The starting design is a nanobody that sits along a helix of its target, an endonuclease domain-containing protein from Sphingomonas.

Target: MRRAMTEPENRLWLALRGRRLNGVKFARQVVVGPYIVDFCARTPRLAIEVDGDTHTDQSRDDRRTSALARMGYRVIRFANSDIMTNIDGVLHDIGVALAATPHPTLSPPGRGLSDDRP

Starting nanobody: QVQLQESGGGLVQAGGSLRLSCAGSGRTLSDISMAWFRQAPGKEREFVSSIRLSGGSTVYRDSVKGRFTIARDNAANAVYLQMNSLKPEDTAVYYCAAFDSDDLKFYWGQGTQVTVSS

Numbering runs sequentially along each chain and follows no antibody scheme. The binder's S33, S50, R52, F99, S101 and F106 meet the target helix between D88 and V96. Framework residues F37, F47 and W108 cover the target's V96 and A99, while the binder's L104 reaches a neighboring target loop at R20, L21 and N22.

All structures and binding outcomes here are computed predictions, and none has been measured. Each mutant is built on the current lead, the best design so far, and compared with it.

## Glycine at 52

Q: The binder's R52, in CDR2, forms salt bridges with target D82 and D93 and rests on G89. Does R52->G leave predicted binding unchanged?

A: No, it goes down, and no reliable pose emerges. Glycine has no side chain, so it probably leaves this patch of the helix without a partner.

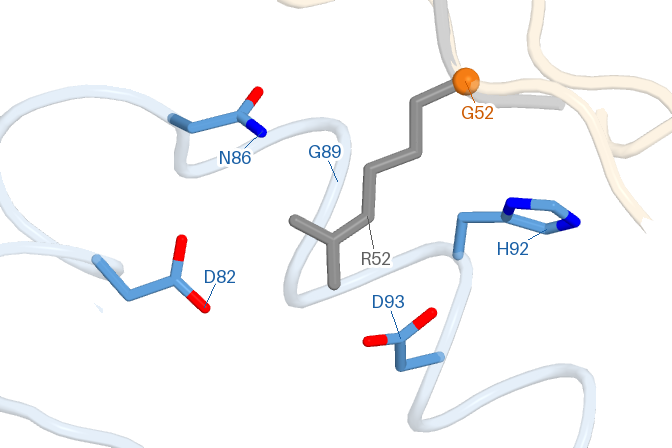
R52->G overlaid on the lead's pose near target D82, G89 and D93, with the old side chain gray, the new residue orange and target residues blue. These views use one predicted model apiece and draw its polar contacts as dashes; the discussion ignores those that don't recur across predictions.

## Tyrosine at 50

Q: The binder's S50, also in CDR2, lies against target H92. How does S50->Y look for predicted binding?

A: Poor; it deteriorates, and the mutant cannot be placed with confidence. Serine is already close to the histidine, so a tyrosine ring may simply have nowhere to go.

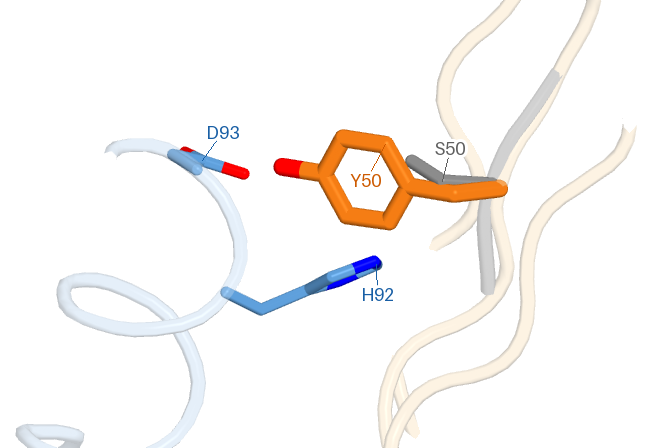
S50->Y overlaid on the lead's pose, with target H92 and D93.

## Tyrosine at 99

Q: The binder's F99, in CDR3, nestles against target L21, L91 and H92. If I introduce F99->Y, does predicted binding go down?

A: Yes, it drops, leaving the pose uncertain. The only addition is a hydroxyl, which suggests that this leucine-lined spot lacks either the room or a hydrogen-bond partner for it.

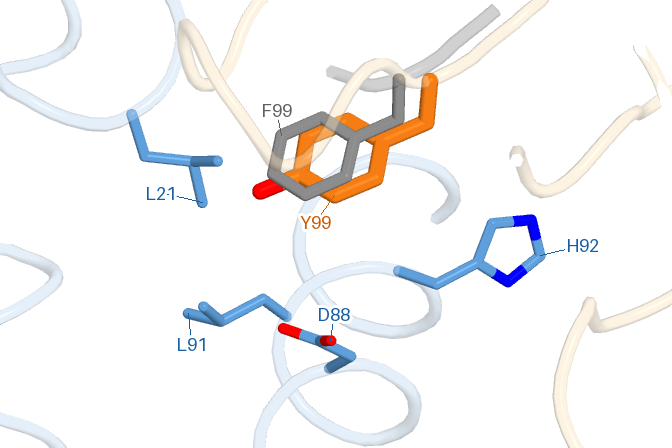
F99->Y beside target L21, L91 and H92.

## Asparagine at 52

Q: The binder's R52 pairs with target D82 and D93. Does R52->N leave modelled binding unchanged?

A: No, it falls, with no trustworthy pose. Asparagine can donate hydrogen bonds, but it is probably too short to reach the aspartates or cover target G89.

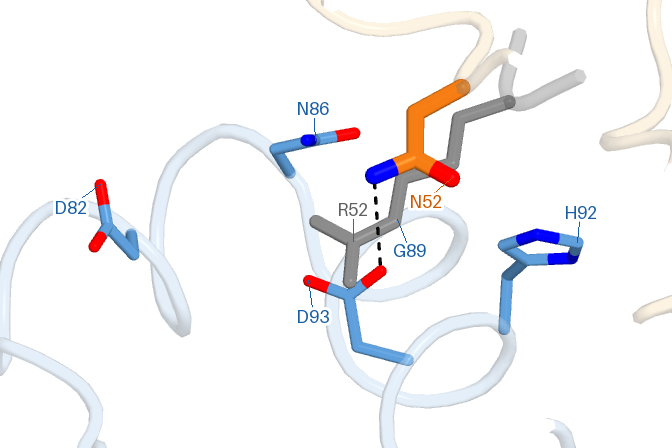
R52->N near target D82, G89 and D93.

## Threonine at 52

Q: How does R52->T, at the same binder position facing target D82, G89 and D93, look for predicted binding?

A: Poor; it weakens, and the placement is unreliable. Threonine's hydroxyl stays close to the backbone, so lack of reach is again a likely cause. The lead keeps its arginine.

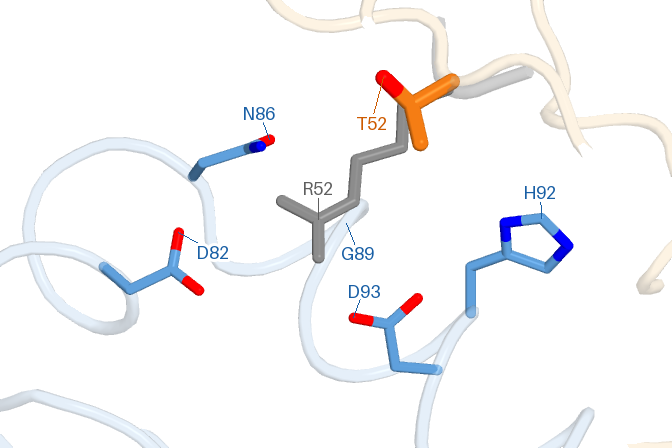
R52->T overlaid on the lead's pose, with target D82, G89 and D93.

## Serine at 103

Q: The binder's D103, in CDR3, only grazes target R20. If I introduce D103->S, does predicted binding go down?

A: No, it holds about steady. The pose shifts, and serine brushes R20 just as lightly. The aspartate's charge apparently adds little at this edge of the interface, and the mutation is not carried forward.

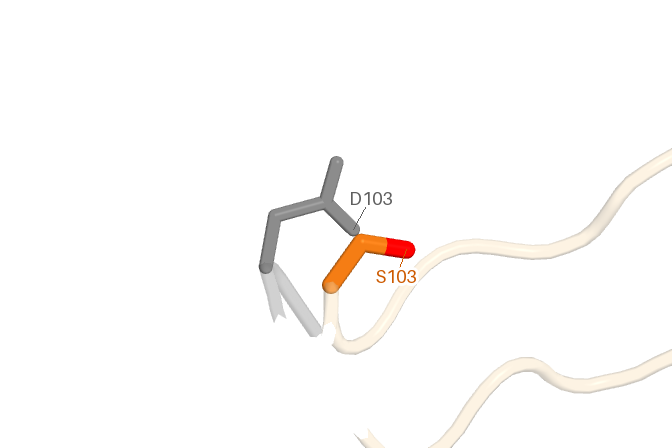
D103->S, with no target residue close enough to draw.

## Glycine at 99

Q: The ring of the binder's F99 touches target L21, L91 and H92. Does F99->G leave computed binding unchanged?

A: No, it declines, and no convincing pose appears. Removing the ring probably leaves a hole between the target's helix and loop, and glycine may also loosen CDR3.

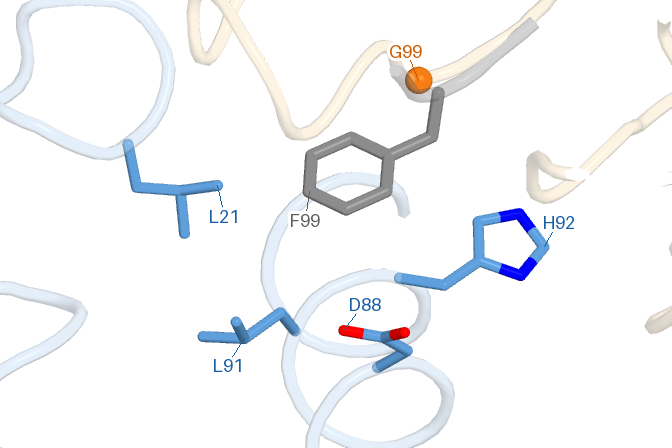
F99->G overlaid on the lead's pose, with target L21, L91 and H92.

## Glutamate at 104

Q: The binder's L104, in CDR3, leans on target R20 and L21, and its backbone hydrogen-bonds to the backbone of N22. How does L104->E look for predicted binding?

A: Poor; it deteriorates, and the pose is left in doubt. An acid beside an arginine sounds attractive, but leucine's nonpolar fit against the loop seems to matter more than a possible salt bridge.

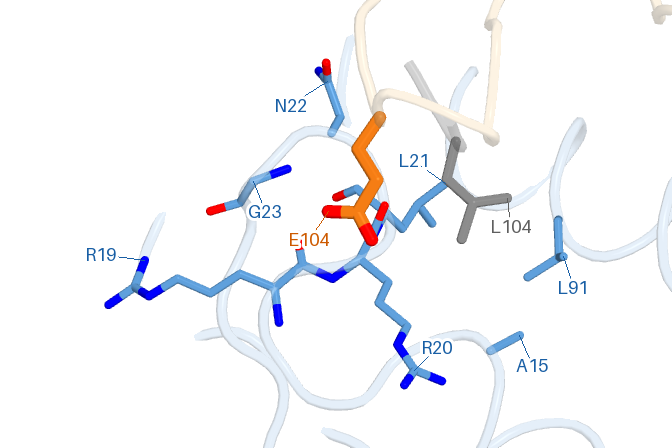
L104->E overlaid on the lead's pose, with target A15, R20, L21 and N22.

## Asparagine at 101

Q: The binder's S101, in CDR3, sits against target D88. If I introduce S101->N, does predicted binding go down?

A: No, it stays about level. Asparagine keeps the contact and adds a hydrogen bond to D88. As the pose shifts, the binder's R45 bonds to the backbone of target A99, and the binder's F106 touches that alanine too. These extra contacts don't explain the flat result, though new hydrogen bonds often just replace ones to water. The lead keeps S101.

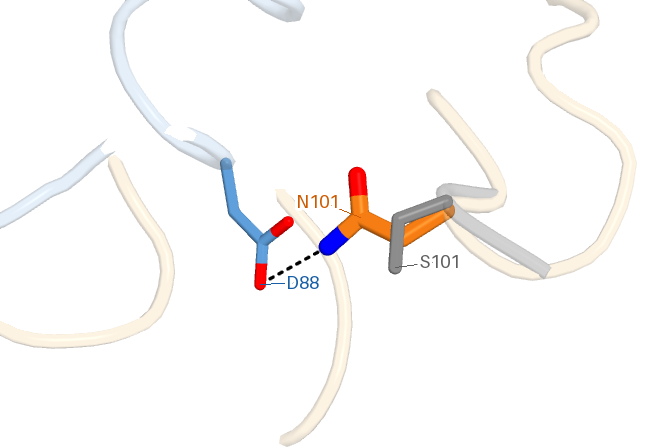
S101->N beside target D88, with the old binder overlaid on the mutant's pose.

## Lysine at 99

Q: The binder's F99 sits among target L21, L91 and H92. Does F99->K leave predicted binding unchanged?

A: No, it goes down, without a dependable pose. Lysine would bring a charge among the leucines, which is likely costly. Together with tyrosine and glycine, this points to a site that wants purely nonpolar bulk. The starting design is still the lead.

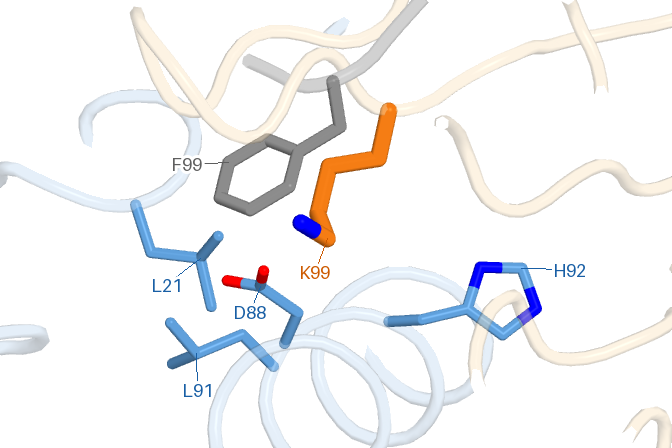
F99->K beside target L21, L91 and H92.

## Methionine at 106

Q: The binder's F106, in CDR3, lies across target H92, G95 and V96. How does F106->M look for predicted binding?

A: Promising: it improves, and this mutant becomes the current lead. The pose shifts, with methionine keeping G95 and V96, giving up H92 and forming a hydrogen bond to target N22 through its backbone. A slimmer, flexible nonpolar side chain may let CDR3 settle more comfortably between helix and loop.

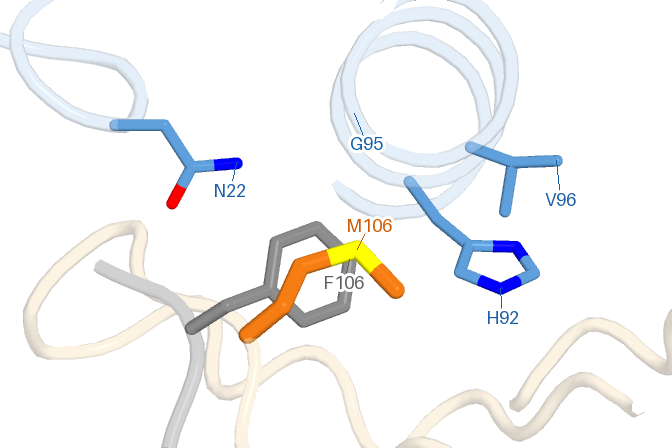
F106->M with target N22, H92, G95 and V96.

## Tyrosine at 52

Q: In the lead carrying M106, the binder's R52 still bridges to target D82 and D93 and touches G89. If I introduce R52->Y, does predicted binding go down?

A: No, it goes up, and Y52 joins the lead. The salt bridges are gone, but the ring lies against target G89, H92, D93 and P109, and tyrosine hydrogen-bonds to D93. The pose shifts, and the binder's S50 gains both packing and a hydrogen bond with H92.

A glycine in a helix leaves a flat surface that suits a ring. Arginine and tyrosine can both cover it and reach D93, so size and reach seem more important than charge. The three smaller replacements fit that reading, although they were made before M106 arrived.

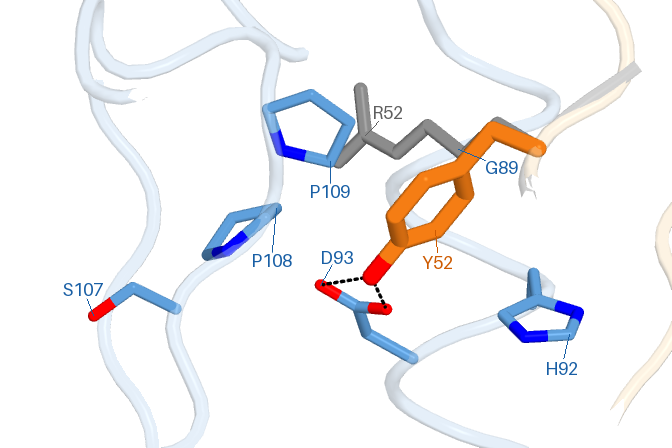
R52->Y with target G89, H92, D93 and P109, the old binder overlaid on the mutant's pose.

## Glycine at 104

Q: The binder's L104 now rests on target A15 and R20, and keeps its backbone bond to N22. Does L104->G leave modelled binding unchanged?

A: No, it falls sharply. The binder takes a different pose, in which glycine only skims N22. Although the lost hydrogen bond belongs to the backbone, the leucine side chain probably holds that backbone in position.

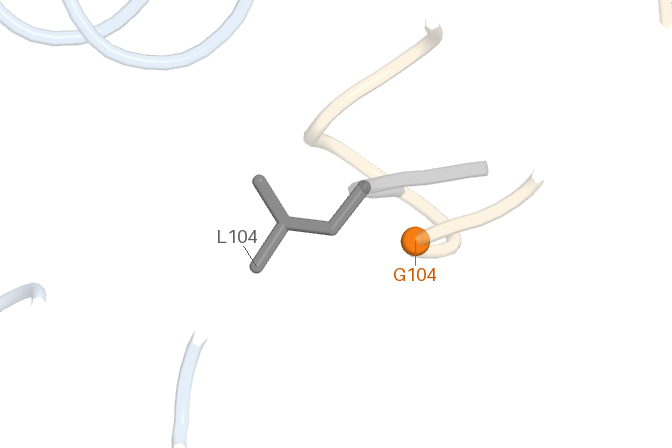
L104->G, with the old binder overlaid on the mutant's pose and no target residue close enough to draw.

## Leucine at 59

Q: The binder's V59, in CDR2, makes only glancing contact with target L106 and S107. How does V59->L look for predicted binding?

A: Very poor; it deteriorates steeply. The binder lands in another pose, with leucine against target R74. Valine's faint contacts don't explain so large an effect. Its branched shape may support the binder's own strand, but that is a guess. The lead keeps V59.

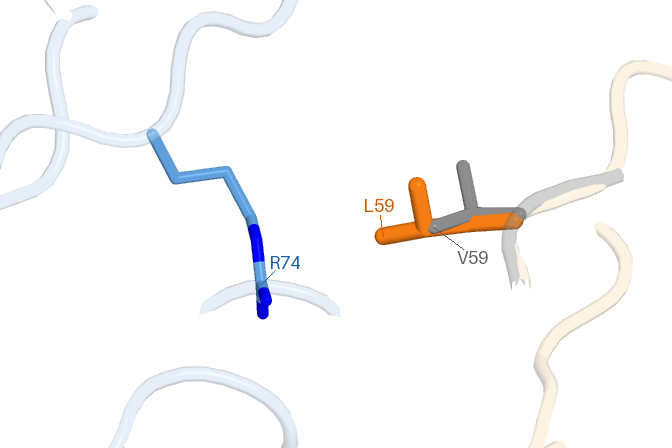
V59->L beside target R74, with the old binder overlaid on the mutant's pose.

## Proline at 35

Q: The binder's A35, in CDR1, falls just short of packing with target H92 and V96. If I introduce A35->P, does predicted binding go down?

A: No, it rises, and P35 is carried forward. Proline makes proper contact with both residues. Elsewhere, the binder's S101 gains contact with target D88, while its S50 loses packing against H92. The compact ring probably fills a small gap that alanine leaves open.

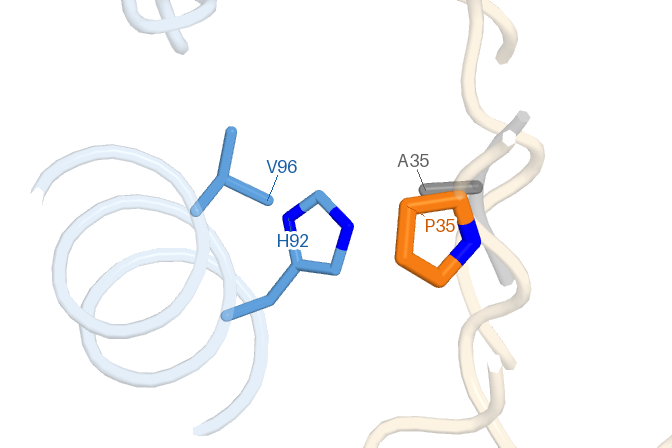
A35->P beside target H92 and V96.

## Phenylalanine at 104

Q: The binder's L104 lies against target A15 and R20, with its backbone bonded to N22. Does L104->F leave predicted binding unchanged?

A: No, it drops heavily. In a different pose, phenylalanine touches target L21 and N22, and the backbone bond is missing. Being nonpolar is apparently not enough. Since glutamate and glycine also fare worse, leucine's size and shape likely count as well.

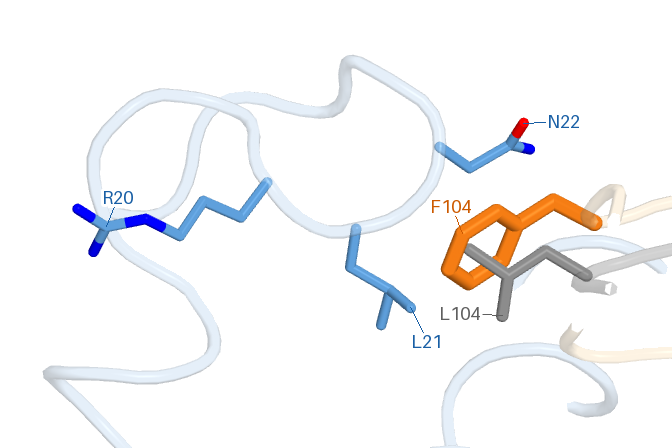
L104->F with target R20, L21 and N22, the old binder overlaid on the mutant's pose.

## Phenylalanine at 35

Q: The binder's P35 fits against target H92 and V96. How does P35->F look for predicted binding?

A: Very poor; it falls a long way, and no credible pose remains. A gap that takes proline is probably far too small for phenylalanine, which would push the helix away.

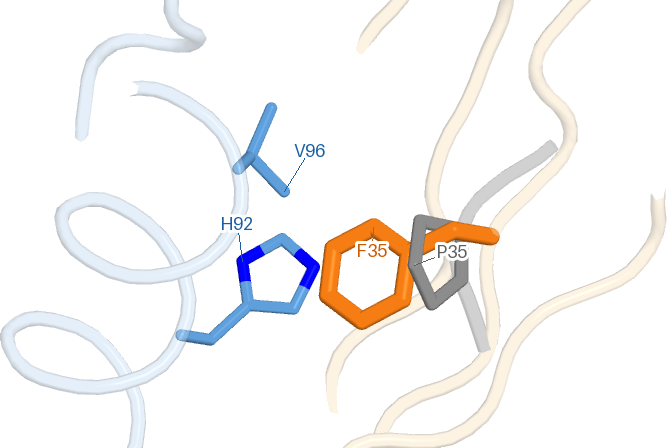
P35->F overlaid on the lead's pose, with target H92 and V96.

## What this target wants

The best design carries F106->M, R52->Y and A35->P. Its predicted binding is far better than the starting design's, and its interface is modelled with confidence.

Final nanobody: QVQLQESGGGLVQAGGSLRLSCAGSGRTLSDISMPWFRQAPGKEREFVSSIYLSGGSTVYRDSVKGRFTIARDNAANAVYLQMNSLKPEDTAVYYCAAFDSDDLKMYWGQGTQVTVSS

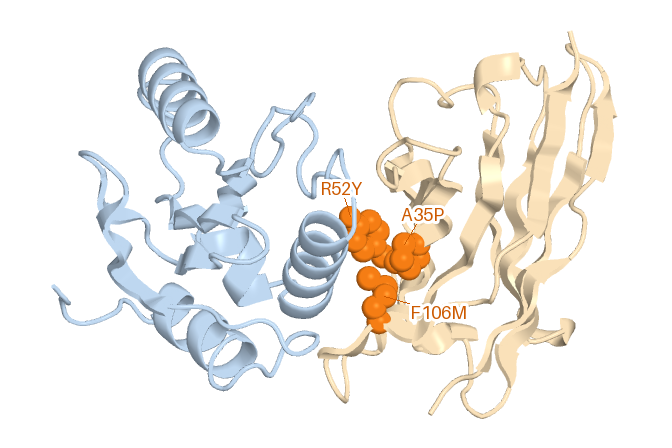
The whole final complex, with the target pale blue, the binder pale orange and the side chains that differ from the start as orange spheres.

The predictions favor a close, largely nonpolar fit along the target helix, centered on H92 and V96. On the binder, that means a compact proline at 35, a small serine at 50 to hydrogen-bond with H92, and a tyrosine at 52 to cover G89 and bond to D93. Phenylalanine at 99 suits target L91 and H92, and flexible methionine at 106 suits G95 and V96. The binder's F37, F47 and W108 cover the helix's far end, though no mutant tests them.

At the target loop, the predictions favor leucine at binder position 104, resting on A15 and R20, with the backbones of 104 and 106 bonded to N22. The polar swaps at binder positions 101 and 103 make little difference.

The binder changes to avoid, by these predictions, are aromatic rings at 35 and 50, short side chains at 52, added polarity or lost bulk at 99, and glycine, glutamate or phenylalanine at 104. Valine at 59 is also worth keeping, even though it hardly meets the target.